Student: The target is the host attachment protein from the Parcubacteria group (the sequence may be one domain of it), and the binder is a 66-residue minibinder.
Target sequence: MKISKNLPQFNEEKVLLVVTGRQEADFFRAGDGEIEKIAGFKIEKPLHDDRKGRVTRRGHGQIFASGAAYEEHKEKIMQDFRREFRKTLKIVLVDFMPDKLYVYAPPYLTNEVTALFSKRAALTIKKIVKGNFYGRHPFEILEKIRVQK
Starting binder sequence: QKLTREELIREHIEELAEEYPDAEGFREELEEIFEALGMSPEQQAQYEDLVARKEEEIRRRAEERQ

A model of the two together, with the target as the first chain:
């Protein structure tokens, strides 16, 4: 799509924007006044591991659905996220090596996400934007890195 | 650093080999990457010597772990 004229145009630049949520990511290419999504993934989990609200019950001594089961489920989601993220990044970077890379991640994930980049790719990171911007319109994403910042 | 497409693919194979504890998992993931990149069997064959060498390195590391 064409970038709105009041947003960064990245003329003569190759820009990659990586936008992560809690278990999802989108990868955008930008340059020469255009931005488009080029890759993405979402981590889906089995429904029987998906608990609605808290299943911990103090009054009944229920502990098997406690923090231990929750932490194991959370760790599996994170393992799957790391695997998919590394794979997707390798695919993206074969045909597109950016001059600049922008990372958007929730505060609790920024260190984890940053560590998933290769040393070569990490050297191109221009800015890490803290927040969950997954699913936001590309222009909202670009607004966060506007020159005046 | 202006790497050719071929040099980038070789670098990715090496990085992937470091990320996987077993040769079967490494091979399966690599094949998904090759398919996503639209590589023909002939194009994939260019990397087979490197892939086989990395599989052996992975197996050796796995044997050392007990």
Structures and binding outcomes alike are computed here, not measured. The starting binder is the first reference. How is the predicted favourability of binding affected by changing Glu15 to Asp, in the binder's helix 1?

Tutor: It goes down, so the reference stays as it was. Glu15 only lightly touches the target's Lys90 and Ser118 in the reference. With Asp15, the model no longer settles on a trustworthy placement for the residue. Asp carries the same negative charge on a shorter side chain, so lost reach is a plausible reason, though such light contacts don't fully explain the drop.

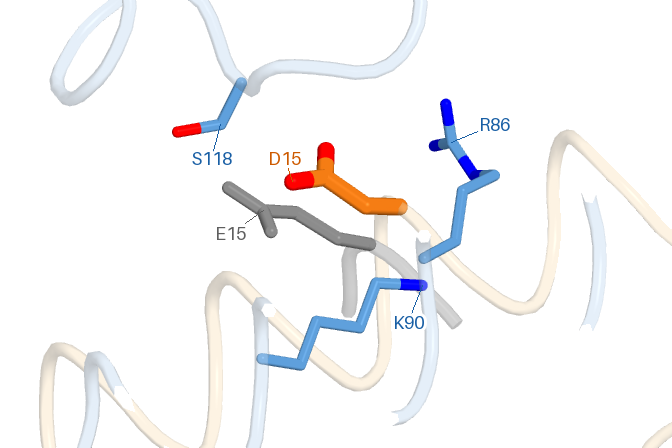
Close-up of Glu15 to Asp, with the old side chain in gray, the new one in orange and the target's Arg86, Lys90 and Ser118 in blue. Throughout, dashed lines are the polar contacts of just the one model drawn; the discussion ignores those that don't recur across predictions.

Student: Next is Glu11 to Leu, one turn earlier on helix 1. Could this edit weaken the predicted interaction with the target?

Tutor: Yes, it likely weakens it, and the reference is kept. Glu11 forms a salt bridge with the target's Arg120. Leu11 has no charge to offer that arginine, and the model finds no dependable placement for it. The likely reason is the lost charge pairing: a greasy side chain is a poor substitute for an acid facing a positive group.

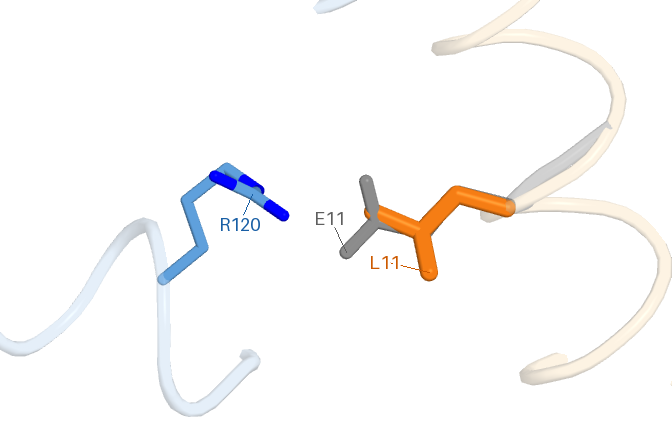
Close-up of Glu11 to Leu, with the variant laid onto the earlier design's pose and the target's Arg120 drawn.

Student: My supervisor asked me to check Glu29 to Ile, on helix 2. Is that version predicted to be a better binder than the reference?

Tutor: Yes, it's predicted to be the better binder, and it becomes the new reference. Glu29 lies against the target's Lys87 and forms a salt bridge with it. Ile29 gives up that charge pair but packs against both Arg83 and Lys87. Elsewhere, the binder's Glu15 gains a salt bridge with Lys90, and Glu32 gains one with Arg83, although Glu32 also comes close to the target's Glu84, a like charge. One inference is that Ile makes use of the nonpolar stretches of the long Arg and Lys side chains, while neighbouring acids still serve their charges.

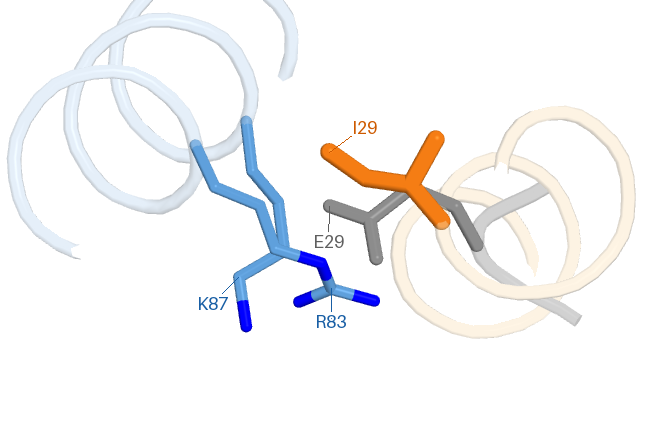
Close-up of Glu29 to Ile, with the target's Arg83 and Lys87 drawn.

Student: Staying on helix 2, the next edit is Glu32 to Gln. Is it a predicted upgrade or a downgrade?

Tutor: A downgrade, and a large one, so Glu32 stays. In the reference, Glu32 forms salt bridges with the target's Arg83 and Lys87, despite sitting near Glu84. Gln32 keeps only a hydrogen bond to Lys87, and the binder's Ile33 no longer packs on Lys90. Gln is close to Glu in size but neutral, so the missing negative charge is the probable cause.

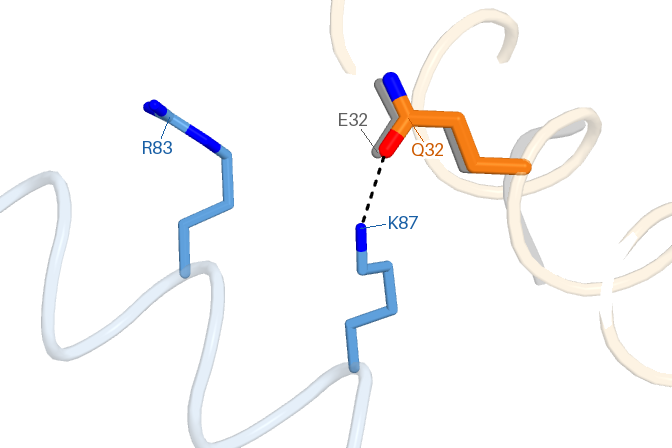
Close-up of Glu32 to Gln, with the target's Arg83 and Lys87 drawn.

Student: This step makes two edits together: Leu16 to Trp on helix 1 and Glu28 to Trp on helix 2. Is predicted binding lower or higher afterwards?

Tutor: Much lower, and neither edit is carried forward. Leu16 packs on the target's Lys90, while Glu28 just grazes Arg83. Neither tryptophan gets a placement the model can stand behind. Two bulky side chains may be more than this interface can accommodate, but with both changed at once, the loss can't be assigned to either.

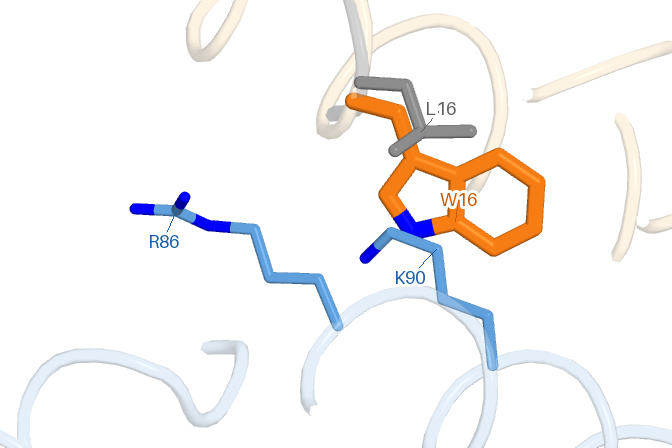
Close-up of Leu16 to Trp, with the variant laid onto the earlier design's pose and the target's Arg86 and Lys90 drawn.

Student: How does Ala36 to Gly, on helix 2, affect the predicted favourability of binding?

Tutor: It goes up, and Gly36 joins the reference. The contacts don't explain why. Ala36 packs on the target's Ile91, and Gly36, having no side chain beyond a hydrogen, scarcely meets it. Glycine also tends to loosen helices, so the gain is best taken as a prediction without a clear cause.

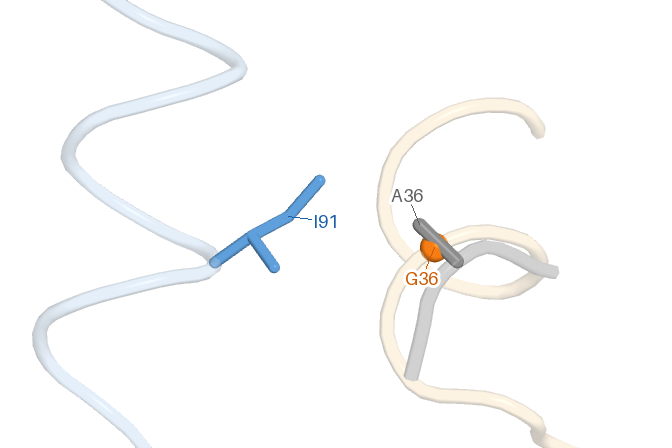
Close-up of Ala36 to Gly, with the target's Ile91 drawn.

Student: Back at position 11 on helix 1, the edit is now Glu11 to Ala. Could that weaken the predicted interaction?

Tutor: Yes, it is expected to weaken it greatly, so Glu11 remains. The salt bridge with the target's Arg120 disappears, and Ala11 hardly reaches that residue. The hydrogen bond from the binder's His12 side chain to the backbone of Lys90 is lost as well. Leu and Ala differ in size, but both lack a negative charge, and both are predicted to be worse here. That points to the acid as what matters.

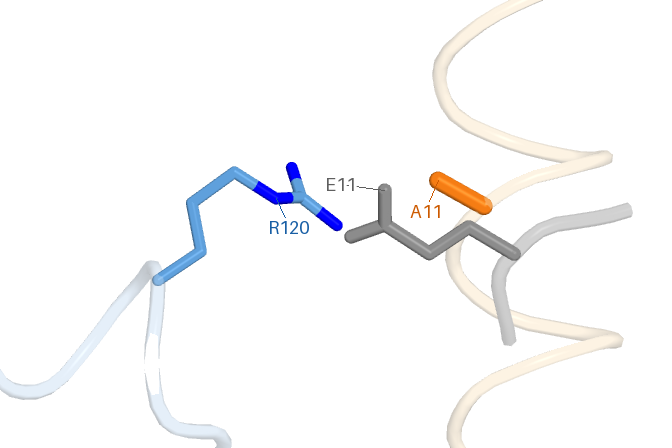
Close-up of Glu11 to Ala, with the target's Arg120 drawn.

Student: My supervisor also wants Leu3 to Asp checked, in the loop before helix 1. Is this predicted to be a better binder than the reference?

Tutor: No, it's predicted to be a much poorer binder, and Leu3 is retained. Leu3 packs on the target's Arg120, and Asp3 forms a salt bridge with that same residue. On contacts alone this looks like a fair exchange, so they don't account for the size of the loss. The lesson is modest: a new salt bridge doesn't guarantee better predicted binding.

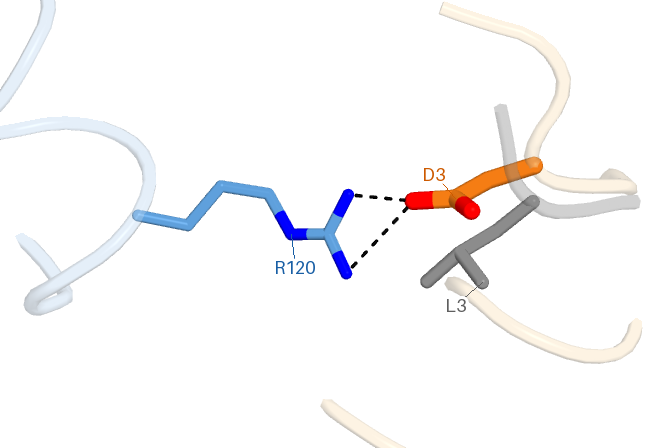
Close-up of Leu3 to Asp, with the target's Arg120 drawn.

Student: For Leu8 to Tyr, near the start of helix 1, is the variant a predicted upgrade or a downgrade?

Tutor: A marked downgrade, so the reference is unchanged. Leu8 packs on the target's Val94. Tyr8 is larger and carries a polar hydroxyl, and the model can't place it with confidence. Its bulk is a reasonable suspect beside a small nonpolar residue like valine.

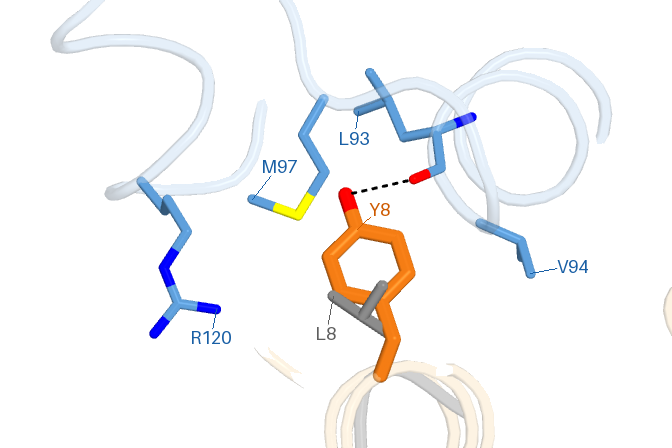
Close-up of Leu8 to Tyr, with the target's Leu93, Val94, Met97 and Arg120 drawn.

Student: Next comes His12 to Met, in the middle of helix 1. Is predicted binding lower or higher after this edit?

Tutor: Higher, and Met12 enters the reference. His12 packs on the target's Lys90, and its side chain hydrogen-bonds to that residue's backbone. Met12 loses the hydrogen bond but packs on both Lys90 and Val94. The binder's Glu19 also gains a salt bridge with Lys90, while Leu3 loses its packing on Arg120 and Arg5 its packing on Val94. The gain may come from matching a nonpolar side chain to nonpolar Val94.

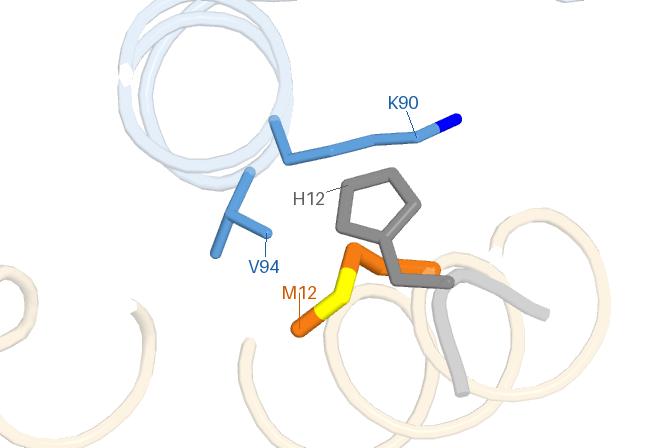
Close-up of His12 to Met, with the target's Lys90 and Val94 drawn.

Student: How is the predicted favourability of binding affected by Ile33 to Thr, on helix 2?

Tutor: It goes down, and Ile33 is kept. Ile33 packs on the target's Lys87, Lys90 and Ile91, whereas Thr33 holds on to Ile91 alone. The binder's Glu32 also stops packing on Lys87, though Arg5 regains contact with Val94. Thr is smaller and more polar than Ile, which probably makes it a weaker nonpolar partner here.

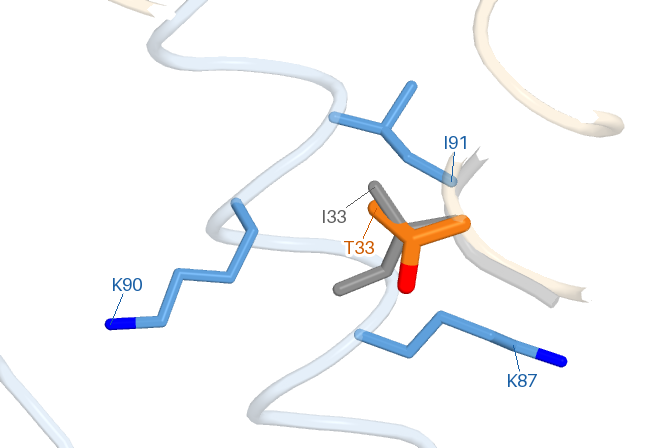
Close-up of Ile33 to Thr, with the target's Lys87, Lys90 and Ile91 drawn.

Student: Another paired step: Glu15 to Leu on helix 1 with Glu28 to Ile on helix 2. Could the pair weaken the predicted interaction?

Tutor: Yes, probably by a lot, so both glutamates stay. In the current reference, Glu15 forms a salt bridge with the target's Lys90 and packs on Ser118, while Glu28 makes only slight contact with Arg83. Neither replacement is placed reliably. Losing the negative charge that faces Lys90 may contribute, but the pair was not tested apart.

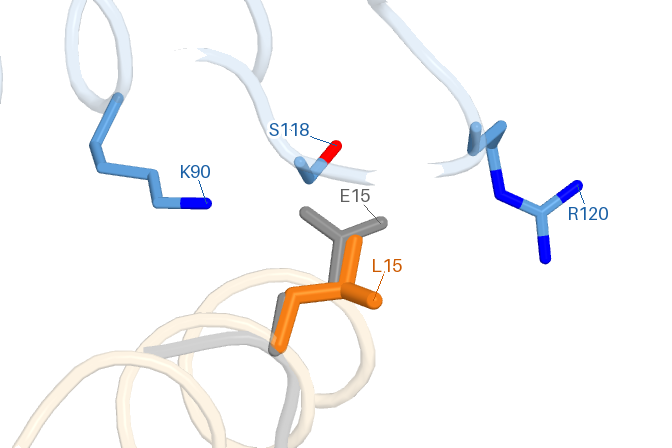
Close-up of Glu15 to Leu, with the variant laid onto the earlier design's pose and the target's Lys90, Ser118 and Arg120 drawn.

Student: My supervisor's next question is about Phe34 to Tyr, on helix 2. Is it predicted to beat the reference?

Tutor: No, the two are predicted to be on par, and Phe34 stays. Neither side chain has a lasting contact with the target. The edit adds one hydroxyl away from the interface, which fits the lack of change.

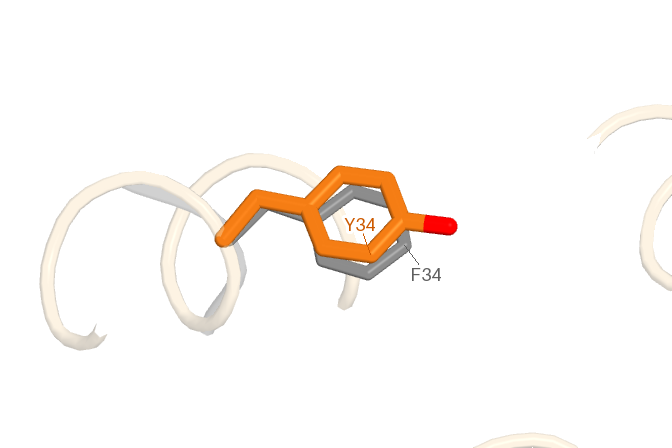
Close-up of Phe34 to Tyr, with no target residue near enough to be drawn.

Student: Now two tyrosines go in together: Met12 to Tyr on helix 1 and Ile33 to Tyr on helix 2. Is that a predicted upgrade or a downgrade?

Tutor: A steep downgrade, so Met12 and Ile33 remain. Tyr12 keeps the target's Lys90 but loses Val94, while Tyr33 still packs on Lys87, Lys90 and Ile91. Around them, Leu3 regains Arg120, Arg5 regains Val94, and the binder's Tyr20 gains a hydrogen bond to Arg83. Against that, Glu19 loses its salt bridge with Lys90, Glu32 loses its one with Arg83, and Ile29 no longer packs on Lys87. The lost charge pairs may outweigh the gains, but which tyrosine is responsible remains open.

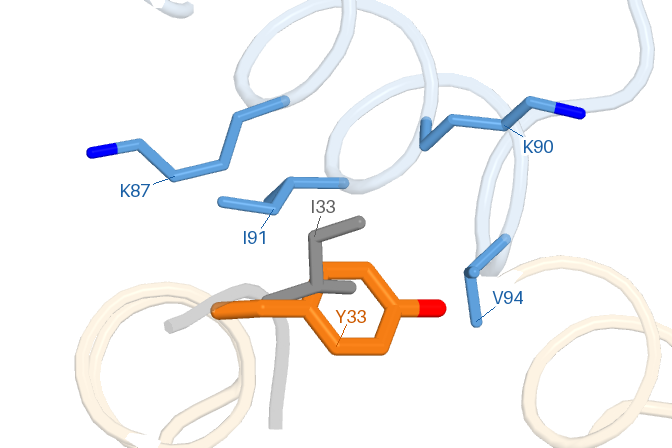
Close-up of Ile33 to Tyr, with the target's Lys87, Lys90, Ile91 and Val94 drawn.

Student: Arg10 to Glu reverses a charge on helix 1. Is predicted binding lower or higher as a result?

Tutor: Neither; it is essentially the same, and Arg10 stays. Neither residue has a steady contact with the target, so even a full charge reversal appears to matter little at this position.

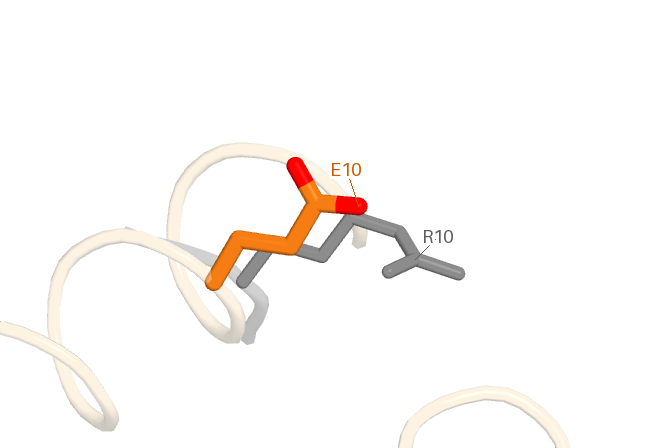
Close-up of Arg10 to Glu, with no target residue near enough to be drawn.

Student: And Glu35 to Ala, on helix 2: what does it do to the predicted favourability of binding?

Tutor: It is unaffected, as far as the prediction can tell, and the reference keeps Glu35. Neither Glu35 nor Ala35 steadily touches the target, so there is no contact for the edit to break or improve.

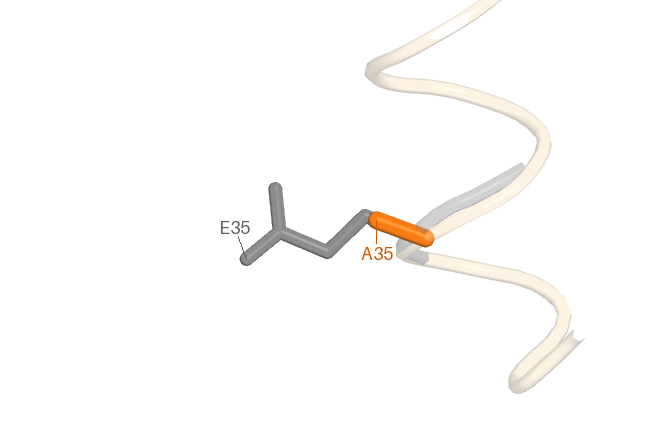
Close-up of Glu35 to Ala, with no target residue near enough to be drawn.

Student: The next step combines Leu8 to Ala on helix 1 with Glu32 to Asp on helix 2. Could it weaken the predicted interaction?

Tutor: Unlikely; it should strengthen it, and both edits enter the reference. Ala8 still packs on the target's Val94 but gives up Met97, which Leu8 also touched. Asp32 keeps the salt bridge with Arg83, loses its contacts with Lys87, and no longer sits close to the like-charged Glu84. Easing that repulsion with a shorter acid is one possible reason, but the two edits' effects can't be separated.

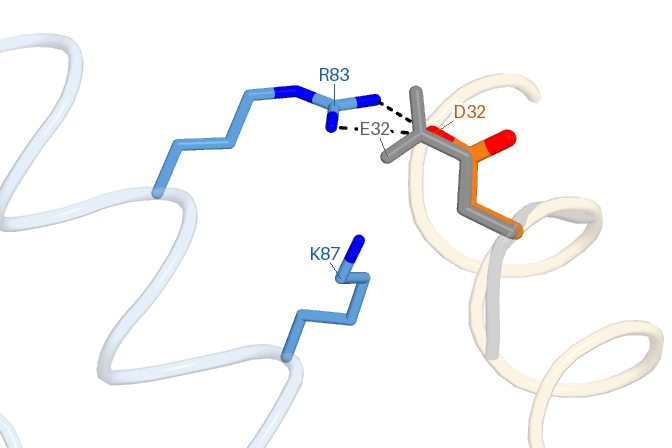
Close-up of Glu32 to Asp, with the target's Arg83 and Lys87 drawn.

Student: My supervisor asks about one more pair, both in loops: Leu3 to Val and Tyr20 to Met. Is this version predicted to be better than the reference?

Tutor: No, they're predicted to be on par, so Leu3 and Tyr20 stay. Leu3 has no steady target contact in this reference, while Val3 packs on the target's Met97. Tyr20 packs on Arg86, which Met20 only skims. A small gain and a small loss may cancel, though the pair doesn't show that directly.

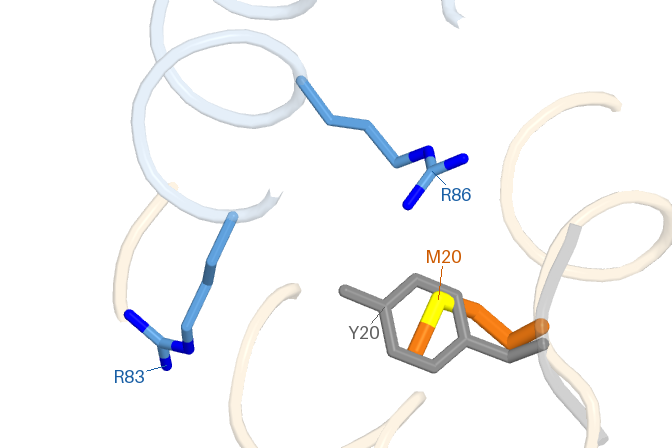
Close-up of Tyr20 to Met, with the target's Arg83 and Arg86 drawn.

Student: Which design is the overall best, and what does it teach about this target?

Tutor: The best is the reference carrying Leu8 to Ala, His12 to Met, Glu29 to Ile, Glu32 to Asp and Ala36 to Gly. It is predicted to bind far better than the starting design.
Final binder sequence: QKLTREEAIREMIEELAEEYPDAEGFREILEDIFEGLGMSPEQQAQYEDLVARKEEEIRRRAEERQ

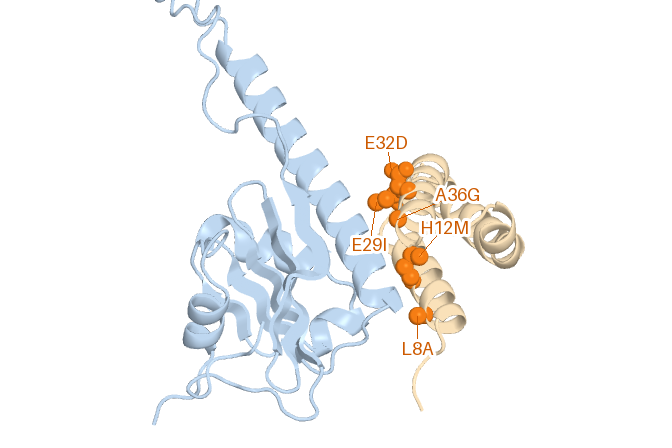
The whole final complex, with the target in pale blue, the binder in pale orange and the side chains that differ from the start as orange spheres.

Tutor: This target presents positive side chains, Arg83, Arg86, Lys87, Lys90 and Arg120, beside nonpolar Ile91 and Val94. The predictions favor a binder that answers both features.

Acids belong at positions 11, 15 and 32. Glu11 pairs with Arg120, and both neutral replacements are predicted to be worse. At 15, Glu is favored over the shorter Asp; Leu also fares badly, but only alongside another edit. At 32 the charge matters, since Gln is much worse, while Asp appears in a favorable pair. Glu19, paired with Arg86 and Lys90, and Arg5, paired with the target's Asp95, look useful but were never varied.

Nonpolar side chains suit positions 12, 29 and 33. Met12 is favored over His, Ile29 over Glu, and Ile33 over Thr. Tyrosines at 12 and 33 together do badly, with the blame unassigned. Position 8 seems to want something modest in size: Tyr is much worse, and Ala is part of a favorable pair. Leu16 is best left alone, though Trp there was tried only with a second Trp. Gly36 is favored for reasons the contacts don't reveal.

What to avoid is removing an acid that faces Arg or Lys, forcing in bulk, or assuming that any new salt bridge helps, as Asp3 shows. Positions 10, 34 and 35 lie away from the contacts, and the edits tried there change little.